# Side-chain changes in a minibinder against a bacterial glyoxalase-family protein

The target is a bacterial glyoxalase/bleomycin resistance protein/dioxygenase.

Target sequence: MSNQFVWVDIPVVDLDRAIAFYSSVLTGTVSREGGPGFFFGLLPHADHGVSGCLYQPGPDNAPSRHGPLIYLNATGRLREAVQAVQDHGGSVIQAVHQIGEHGWRAIVIDSEGNRIALHAPTV

Starting minibinder sequence: SRELIEYFSLRLFSTRRLFINAYREGGKIILVVEIKDKNGNVLAKLVVSADEDDPKALKKYVKAIRKFLRENGQLRFIFPVIFFLEALSQ

Computed backbone of the complex, before any changes:
Amino acid sequence: MSNQFVWVDIPVVDLDRAIAFYSSVLTGTVSREGGPGFFFGLLPHADHGVSGCLYQPGPDNAPSRHGPLIYLNATGRLREAVQAVQDHGGSVIQAVHQIGEHGWRAIVIDSEGNRIALHAPTV
Amino acid sequence: SRELIEYFSLRLFSTRRLFINAYREGGKIILVVEIKDKNGNVLAKLVVSADEDDPKALKKYVKAIRKFLRENGQLRFIFPVIFFLEALSQ
């Protein structure tokens, strides 16, 4: 059985700002891909893993505090990732807290205005 | 007389990279699609073209590139390629 998530597109206003934000927050570097007139940030991924991009949307999407909540991997570095959020133009909505037996998370706003979760199994 | 009008590149699985160069020539848009290894060797190549005013050009390009990516174990990356192809058609 394959996972149900295959790709994620995250709308951003300022691509280079978003690349810097996510490169500091995630384990791994977001790479700037594409070409003139269409650049995007490719999220770091394992071979054959799920990935996604930071992209500048058309009128049908925008950064938002609403809608689906994407959980991003902060295993081994959750508190450091939350600090990186604050250092790179984001904000914290819910500080690091335990979610029952499912580990730990923080809910934050990225540099672009998107609401995301950072998750680790332990702190 | 072949005029490069746009290009696109993207990191793939297994340290490979995808390159798409779009050319205008004789009323056609020609896409030259290559997968290269980390040393720059071309591992696979596709050339696909359509008339610039063909209303089915986008569908033709997507179909050809999806098949190409699938054959090379890179199907997942069709999603950002579709973004590029849509932008190119505008």

All structures and outcomes described here come from calculation, not from experiment.

## 1. R11N/R17I

This variant replaces two strand arginines of the binder. Arg11 makes a backbone hydrogen bond to target Glu33 and lies against target Leu42, while Arg17 forms a salt bridge with the same glutamate.

The variant is a poorer predicted binder than the starting design, which is retained. No reliable binding geometry emerges. Losing positive charge near Glu33 is a plausible cause, although the two changes cannot be separated.

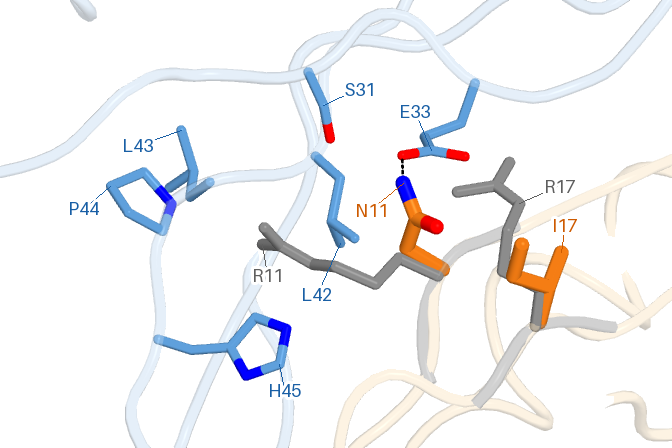
R11N/R17I near target Glu33 and Leu42, with old side chains in gray, new ones in orange and target residues in blue. The close-ups each come from a single predicted structure, whose polar contacts are dashed; the text goes by what most predictions agree on, which may be fewer bonds.

## 2. L10Y/F84T

Binder Leu10, on the first strand, rests against target Glu33, Phe40 and Leu42. Binder Phe84, on the second helix, only grazes target Phe38.

The predicted loss is large, and both changes are dropped. The calculation cannot place this binder with confidence, but tyrosine may be too bulky for the space that leucine fills.

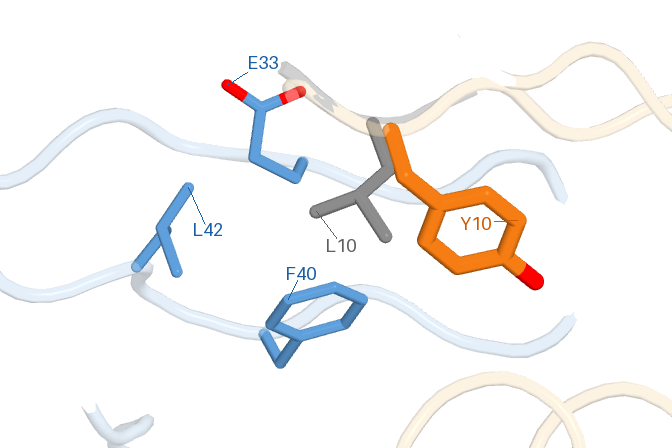
L10Y beside target Glu33, Phe40 and Leu42.

## 3. L10I/F83N

Binder Leu10, next to target Glu33, Phe40 and Leu42, now becomes its isomer. Asparagine replaces binder Phe83, which contacts target Asp9 and Phe38 from the second helix.

The predicted effect is neutral, so the starting design stays. Ile10 keeps the neighbors of leucine, and Asn83 retains Phe38 but leaves Asp9. The strand site apparently accepts another aliphatic residue, and position 83 seems not to need a ring.

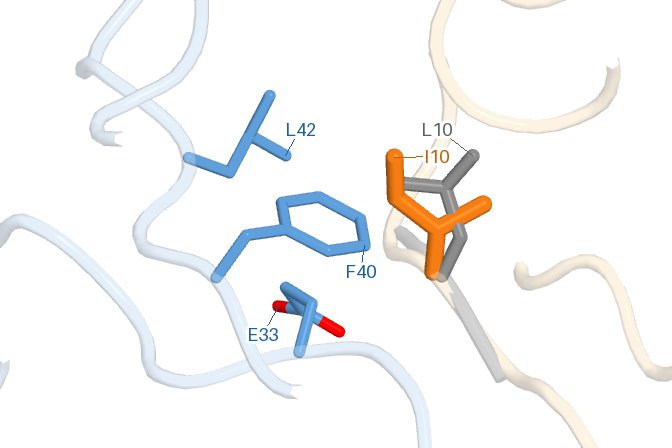
L10I with target Glu33, Phe40 and Leu42.

## 4. N39D/R76K

Asn39 lies in a binder loop with no lasting contact to the target. Binder Arg76, on the second helix, leans on target Val6 and Trp7 and hydrogen-bonds to the backbone of target Gly49.

The calculation shows no clear preference, and neither change is kept. Asp39 remains out of contact, while Lys76 merely brushes the target. The arginine's interactions therefore seem to contribute little.

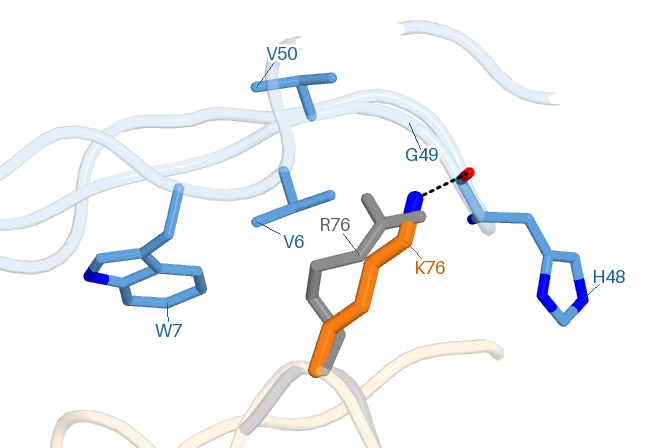
R76K near target Val6, Trp7 and Gly49.

## 5. F13A/F79M

Binder Phe13, on the first strand, meets the target loop at His45, Asp47 and His48. Binder Phe79, on the second helix, covers target Val6 and Trp7.

The modelled interface is about as good as before, and the starting design remains in place. Ala13 hardly reaches Asp47, and Met79 touches only Trp7. Binder Ser14 loses its hydrogen bonds to Asp47, while binder Arg76 leaves Trp7 and bonds to the Asp47 backbone, which may partly compensate.

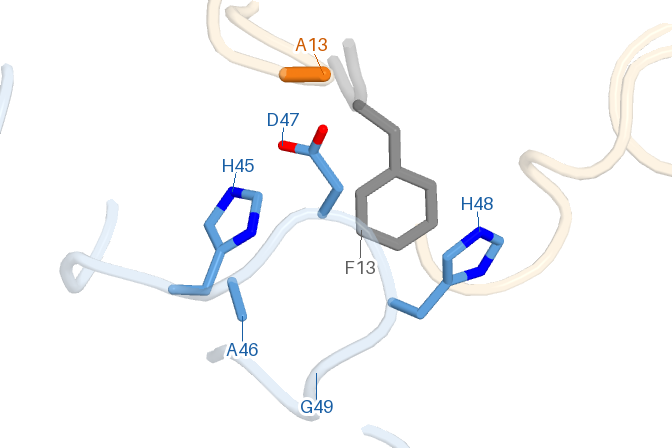
F13A beside target His45, Asp47 and His48.

## 6. L10K/R76Y

Lysine replaces binder Leu10 against target Glu33, Phe40 and Leu42. Tyrosine replaces binder Arg76 beside target Val6, Trp7 and Gly49.

The calculation strongly disfavors the pair, which is discarded. There is no dependable structure to inspect. A charge among the hydrophobic side chains of Phe40 and Leu42 would probably be costly, though the ring at position 76 may share the blame.

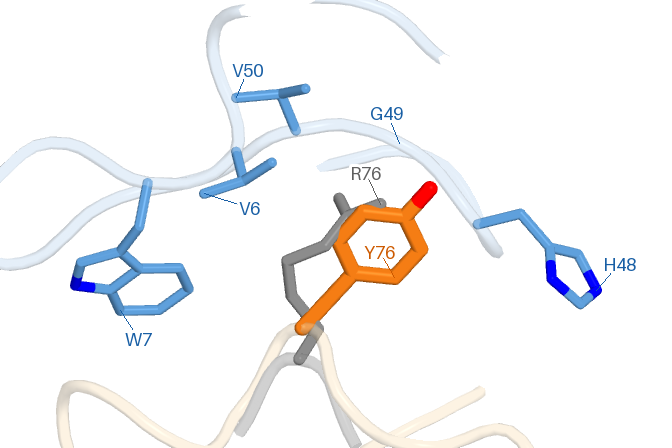
R76Y near target Val6, Trp7 and Gly49.

## 7. F83R/F84W

Adjacent phenylalanines change on the binder's second helix. Phe83 contacts target Asp9 and Phe38, and Phe84 only skims the latter.

The modelled interface improves, making this the best design so far. Arg83 forms a salt bridge with Asp9 and lies along target Phe38 and Tyr55. Binder Trp84 and Ala87 also settle against Phe38. Charge pairing and fuller coverage of the aromatic surface could both help, and neither change can be credited alone.

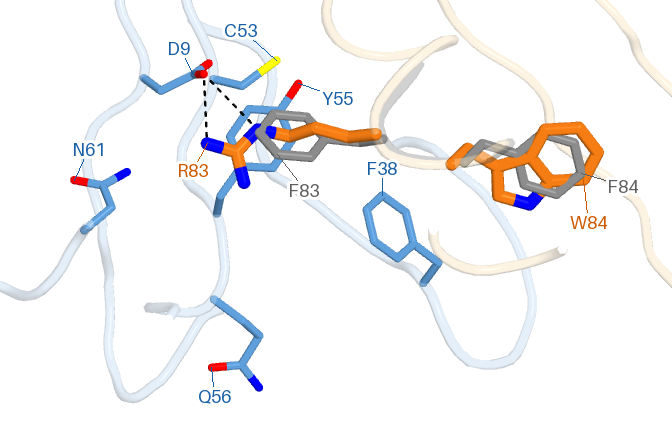
F83R/F84W with target Asp9, Phe38 and Tyr55.

## 8. F8H/R11E

On the binder's first strand, Phe8 sits against target Gly34 and Phe40. Binder Arg11 touches target Leu42 and makes its backbone hydrogen bond to target Glu33.

This is a much poorer predicted binder than the best design so far, and it is set aside. His8 keeps the same neighbors. Glu11 preserves the backbone bond, but loses Leu42 and brings a negative charge close to Glu33. Repulsion is a likely cause, perhaps compounded by a more polar ring against Phe40.

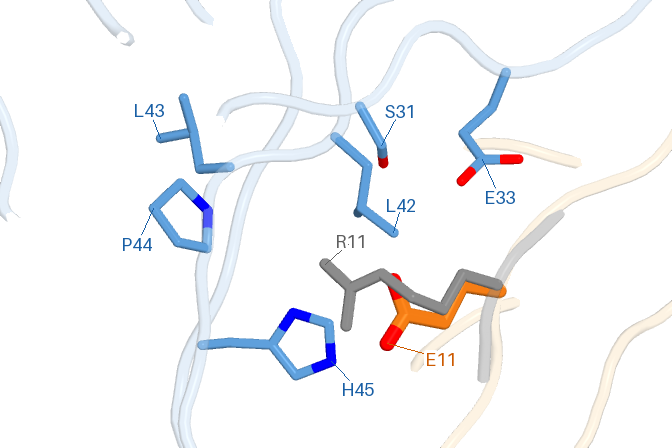
R11E near target Glu33 and Leu42.

## 9. L10I/R11V

Two β-branched residues enter the binder's first strand. The outgoing Leu10 and Arg11 both contact target Glu33 and Leu42, and Leu10 also meets target Phe40.

The predicted effect is negative, and the pair is not adopted. Ile10 keeps its contacts, whereas Val11 holds the backbone bond but loses Leu42. Binder Phe13 also parts from target His45 and His48, and binder Ser14 loses its backbone bond to target Asp47. Since isoleucine is tolerated in variant 3, valine is the likelier cause.

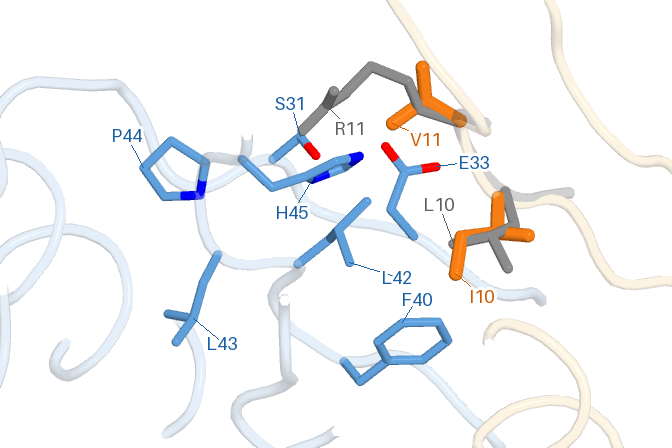
L10I/R11V with target Glu33, Phe40 and Leu42.

## 10. F79M/R83I

Binder Phe79 rests on target Val6 and Trp7. Binder Arg83 pairs with target Asp9 and contacts target Phe38 and Tyr55.

The result is a predicted loss, so variant 7 stands. Met79 makes no persistent contact, and Ile83 keeps only Phe38. Because F79M is tolerated in variant 5, the shorter reach of isoleucine may matter more, though the methionine here also fails to hold Trp7.

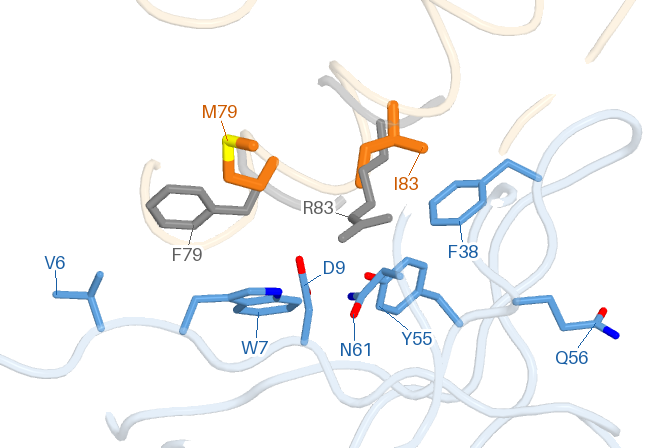
F79M/R83I with target Val6, Trp7, Asp9, Phe38 and Tyr55.

## 11. S14N/R76A

Ser14, in a binder loop, hydrogen-bonds to target Asp47 through both backbone and side chain. Binder Arg76 lies against target Val6 and Trp7 and bonds to the target backbone at Val6 and Gly49.

Predicted binding is essentially unchanged, and the changes are not carried forward. Asn14 keeps only the backbone bond, and Ala76 scarcely reaches Trp7. Both original side chains appear dispensable, although a new hydrogen bond from binder Arg83 to target Tyr55 may offset their removal.

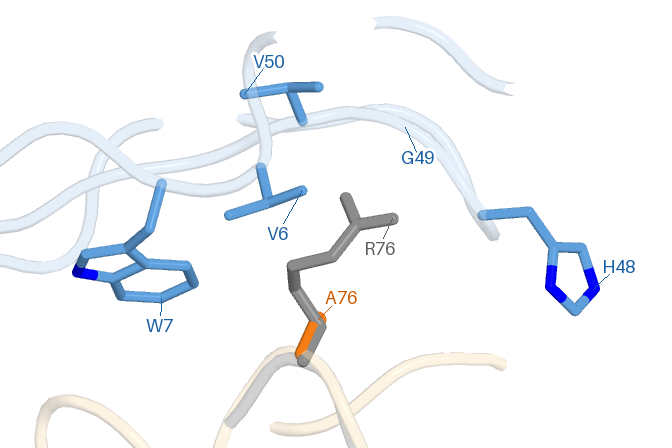
R76A near target Val6, Trp7 and Gly49.

## 12. R11V/F13G

Valine replaces binder Arg11, next to target Glu33 and Leu42. Glycine replaces binder Phe13, whose ring meets target His45, Asp47 and His48.

The modelled interface deteriorates, and the variant is dropped. Val11 touches Glu33 without the backbone bond, and Gly13 offers only a backbone hydrogen bond to His45. As variant 5 tolerates removal of this ring, suspicion again falls on the loss of Arg11, though glycine could also loosen the strand.

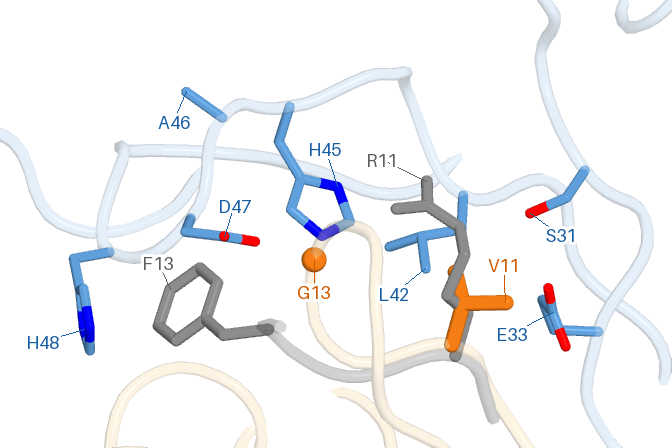
R11V/F13G with target Glu33, Leu42, His45, Asp47 and His48.

## 13. F77Y/F79Y

Two rings on the binder's second helix each gain a hydroxyl. In the best design so far, Phe77 contacts target Trp7, Leu42 and His45, and Phe79 contacts target Val6 and Trp7.

Neither gain nor loss is predicted, and the phenylalanines stay. Tyr77 touches and hydrogen-bonds to His45 but gives up its other partners, while Tyr79 sits much as before. The polar contact may simply balance the lost hydrophobic ones.

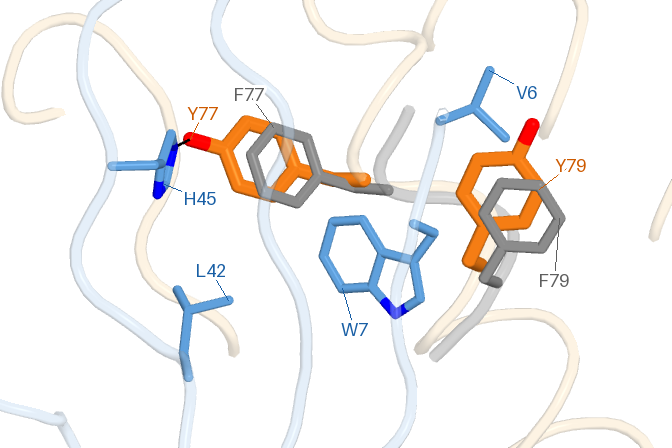
F77Y/F79Y with target Val6, Trp7, Leu42 and His45.

## 14. L10M

The only change is at binder Leu10, which lies against target Glu33, Phe40 and Leu42.

The calculation favors methionine, and it joins Arg83 and Trp84 in the best design so far. Met10 touches the same residues, so its partners alone do not explain the gain. Its flexible, unbranched chain may fit them more closely. Elsewhere, binder Arg76 and Trp84 gain hydrogen bonds to the target backbone at His48 and Pro36, respectively, and binder Ala87 shifts from target Phe38 to Gly37.

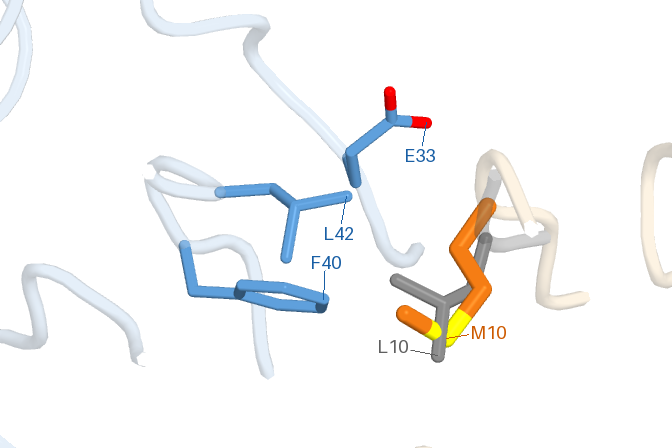
L10M beside target Glu33, Phe40 and Leu42.

## 15. R83M/A87T

Binder Arg83 bridges to target Asp9 and runs along target Phe38 and Tyr55. A helical turn away, binder Ala87 touches target Gly37.

The variant is about as good a predicted binder as variant 14, which is retained. Met83 loses the salt bridge but keeps Phe38 and Tyr55, and Thr87 stays on Gly37. Set beside the isoleucine of variant 10, this suggests that reaching Tyr55 matters more at position 83 than charge does.

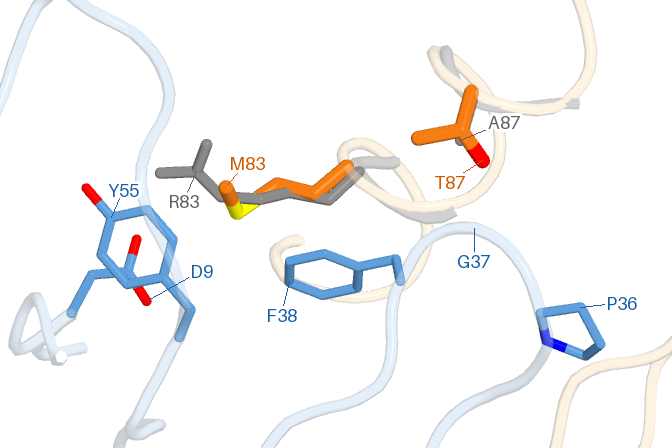
R83M/A87T with target Asp9, Gly37, Phe38 and Tyr55.

## 16. E6D/R76Q

Binder Glu6, on the first strand, makes only glancing contact with target Pro36. Binder Arg76 rests on target Val6 and Trp7 and bonds to the target backbone at His48 and Gly49.

The pair gives a predicted gain, and both changes enter the best design so far. Asp6 remains peripheral. Gln76 keeps Trp7 and hydrogen-bonds to the backbone of target Gly49 and Ser51. A neutral amide, able to both donate and accept hydrogen bonds, may suit this loop, but its effect is not isolated from that of Asp6.

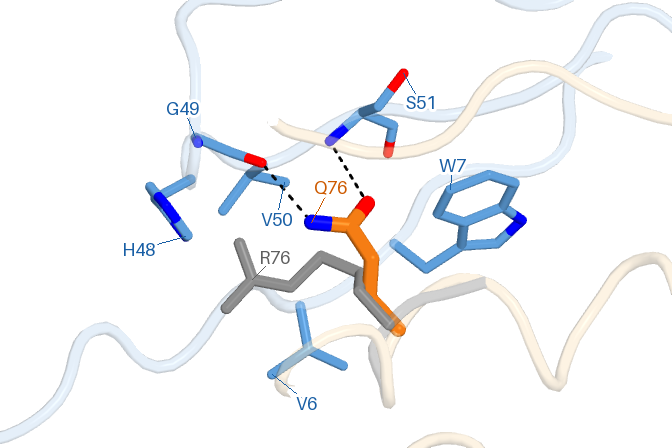
R76Q near target Trp7, Gly49 and Ser51.

## 17. D6E/R17L

Binder Asp6, at the fringe of target Pro36, returns to glutamate. Leucine replaces binder Arg17, the second-strand partner of target Glu33.

The calculation disfavors this variant, leaving variant 16 in place. Glu6 still just skirts Pro36, and Leu17 has no stable contact with the target. Binder Arg11 takes over the salt bridge to Glu33, apparently without making up the difference. Losing Arg17 is a plausible cause, although the reversal at position 6 may contribute.

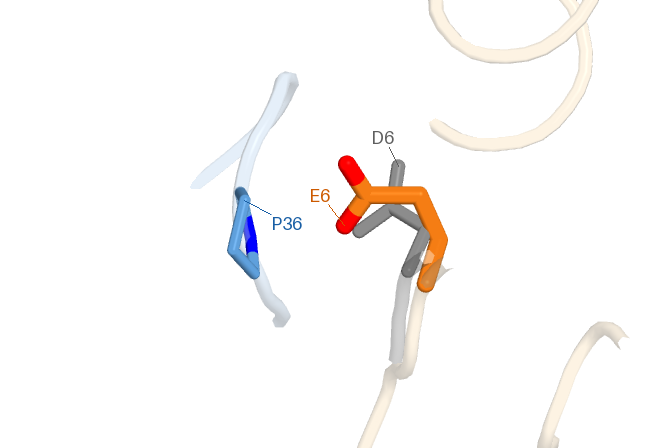
D6E beside target Pro36.

## 18. P80Y

Tyrosine replaces Pro80, a compact residue of the binder's second helix that nestles against target Trp7 and Phe40.

The predicted effect is strongly negative, and proline is kept. Tyr80 hydrogen-bonds to target Trp7 and Asp9 and contacts target Trp7, Phe38, Phe40 and Cys53. However, binder Met10, Gln76 and Phe79 lose their respective contacts with target Leu42, Ser51 and Val6. The large ring probably acts as a wedge, gaining partners at the expense of the surrounding fit.

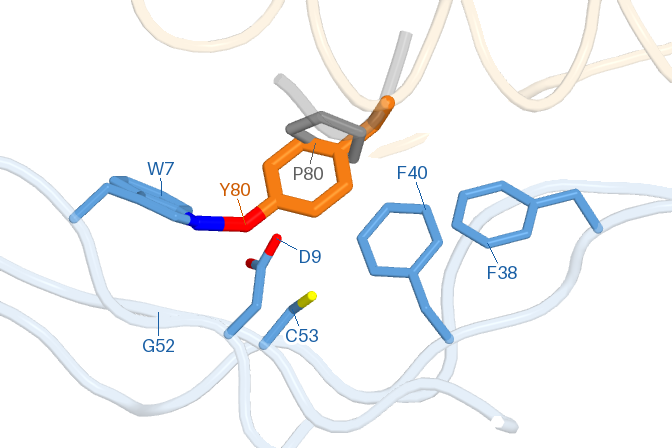
P80Y among target Trp7, Asp9, Phe38, Phe40 and Cys53.

## The final design and what the target prefers

The best design overall is variant 16, which carries E6D/L10M/R76Q/F83R/F84W and is a far better predicted binder than the start.

Final sequence: SRELIDYFSMRLFSTRRLFINAYREGGKIILVVEIKDKNGNVLAKLVVSADEDDPKALKKYVKAIRKFLRENGQLQFIFPVIRWLEALSQ

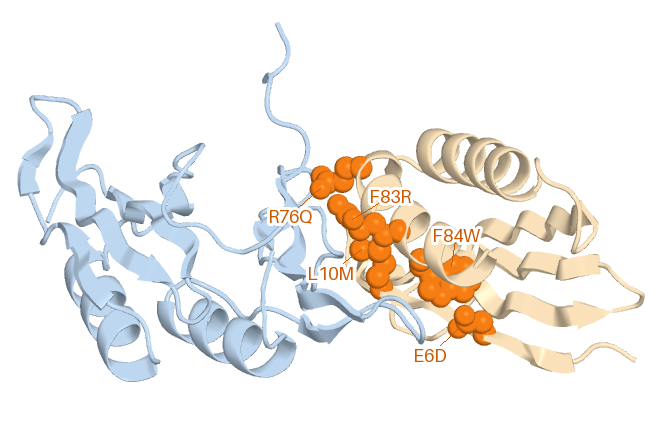
The final complex, with the target in pale blue, the binder in pale orange and side chains that differ from the start as orange spheres.

The binder's first strand and second helix carry most of the modelled interface. Along the strand, where binder Ser9 pairs backbone to backbone with target Gly34, the predictions favor an aliphatic residue at position 10, preferably methionine, against target Phe40 and Leu42. They also favor arginines at binder positions 11 and 17 near target Glu33, though neither is changed alone.

On the helix, the predictions favor compact Pro80 against target Trp7 and Phe40, and a long side chain at 83 that reaches target Tyr55, together with Trp84 on target Phe38. Binder Gln76, facing the target's loop backbone, is favored in combination with binder Asp6. Binder positions 13, 14, 77, 79 and 87 appear more forgiving.

The calculation most clearly disfavors tyrosine at binder position 80. On the evidence of paired changes, it also argues against lysine or tyrosine at 10, isoleucine in place of Arg83, and the removal or reversal of positive charge beside target Glu33.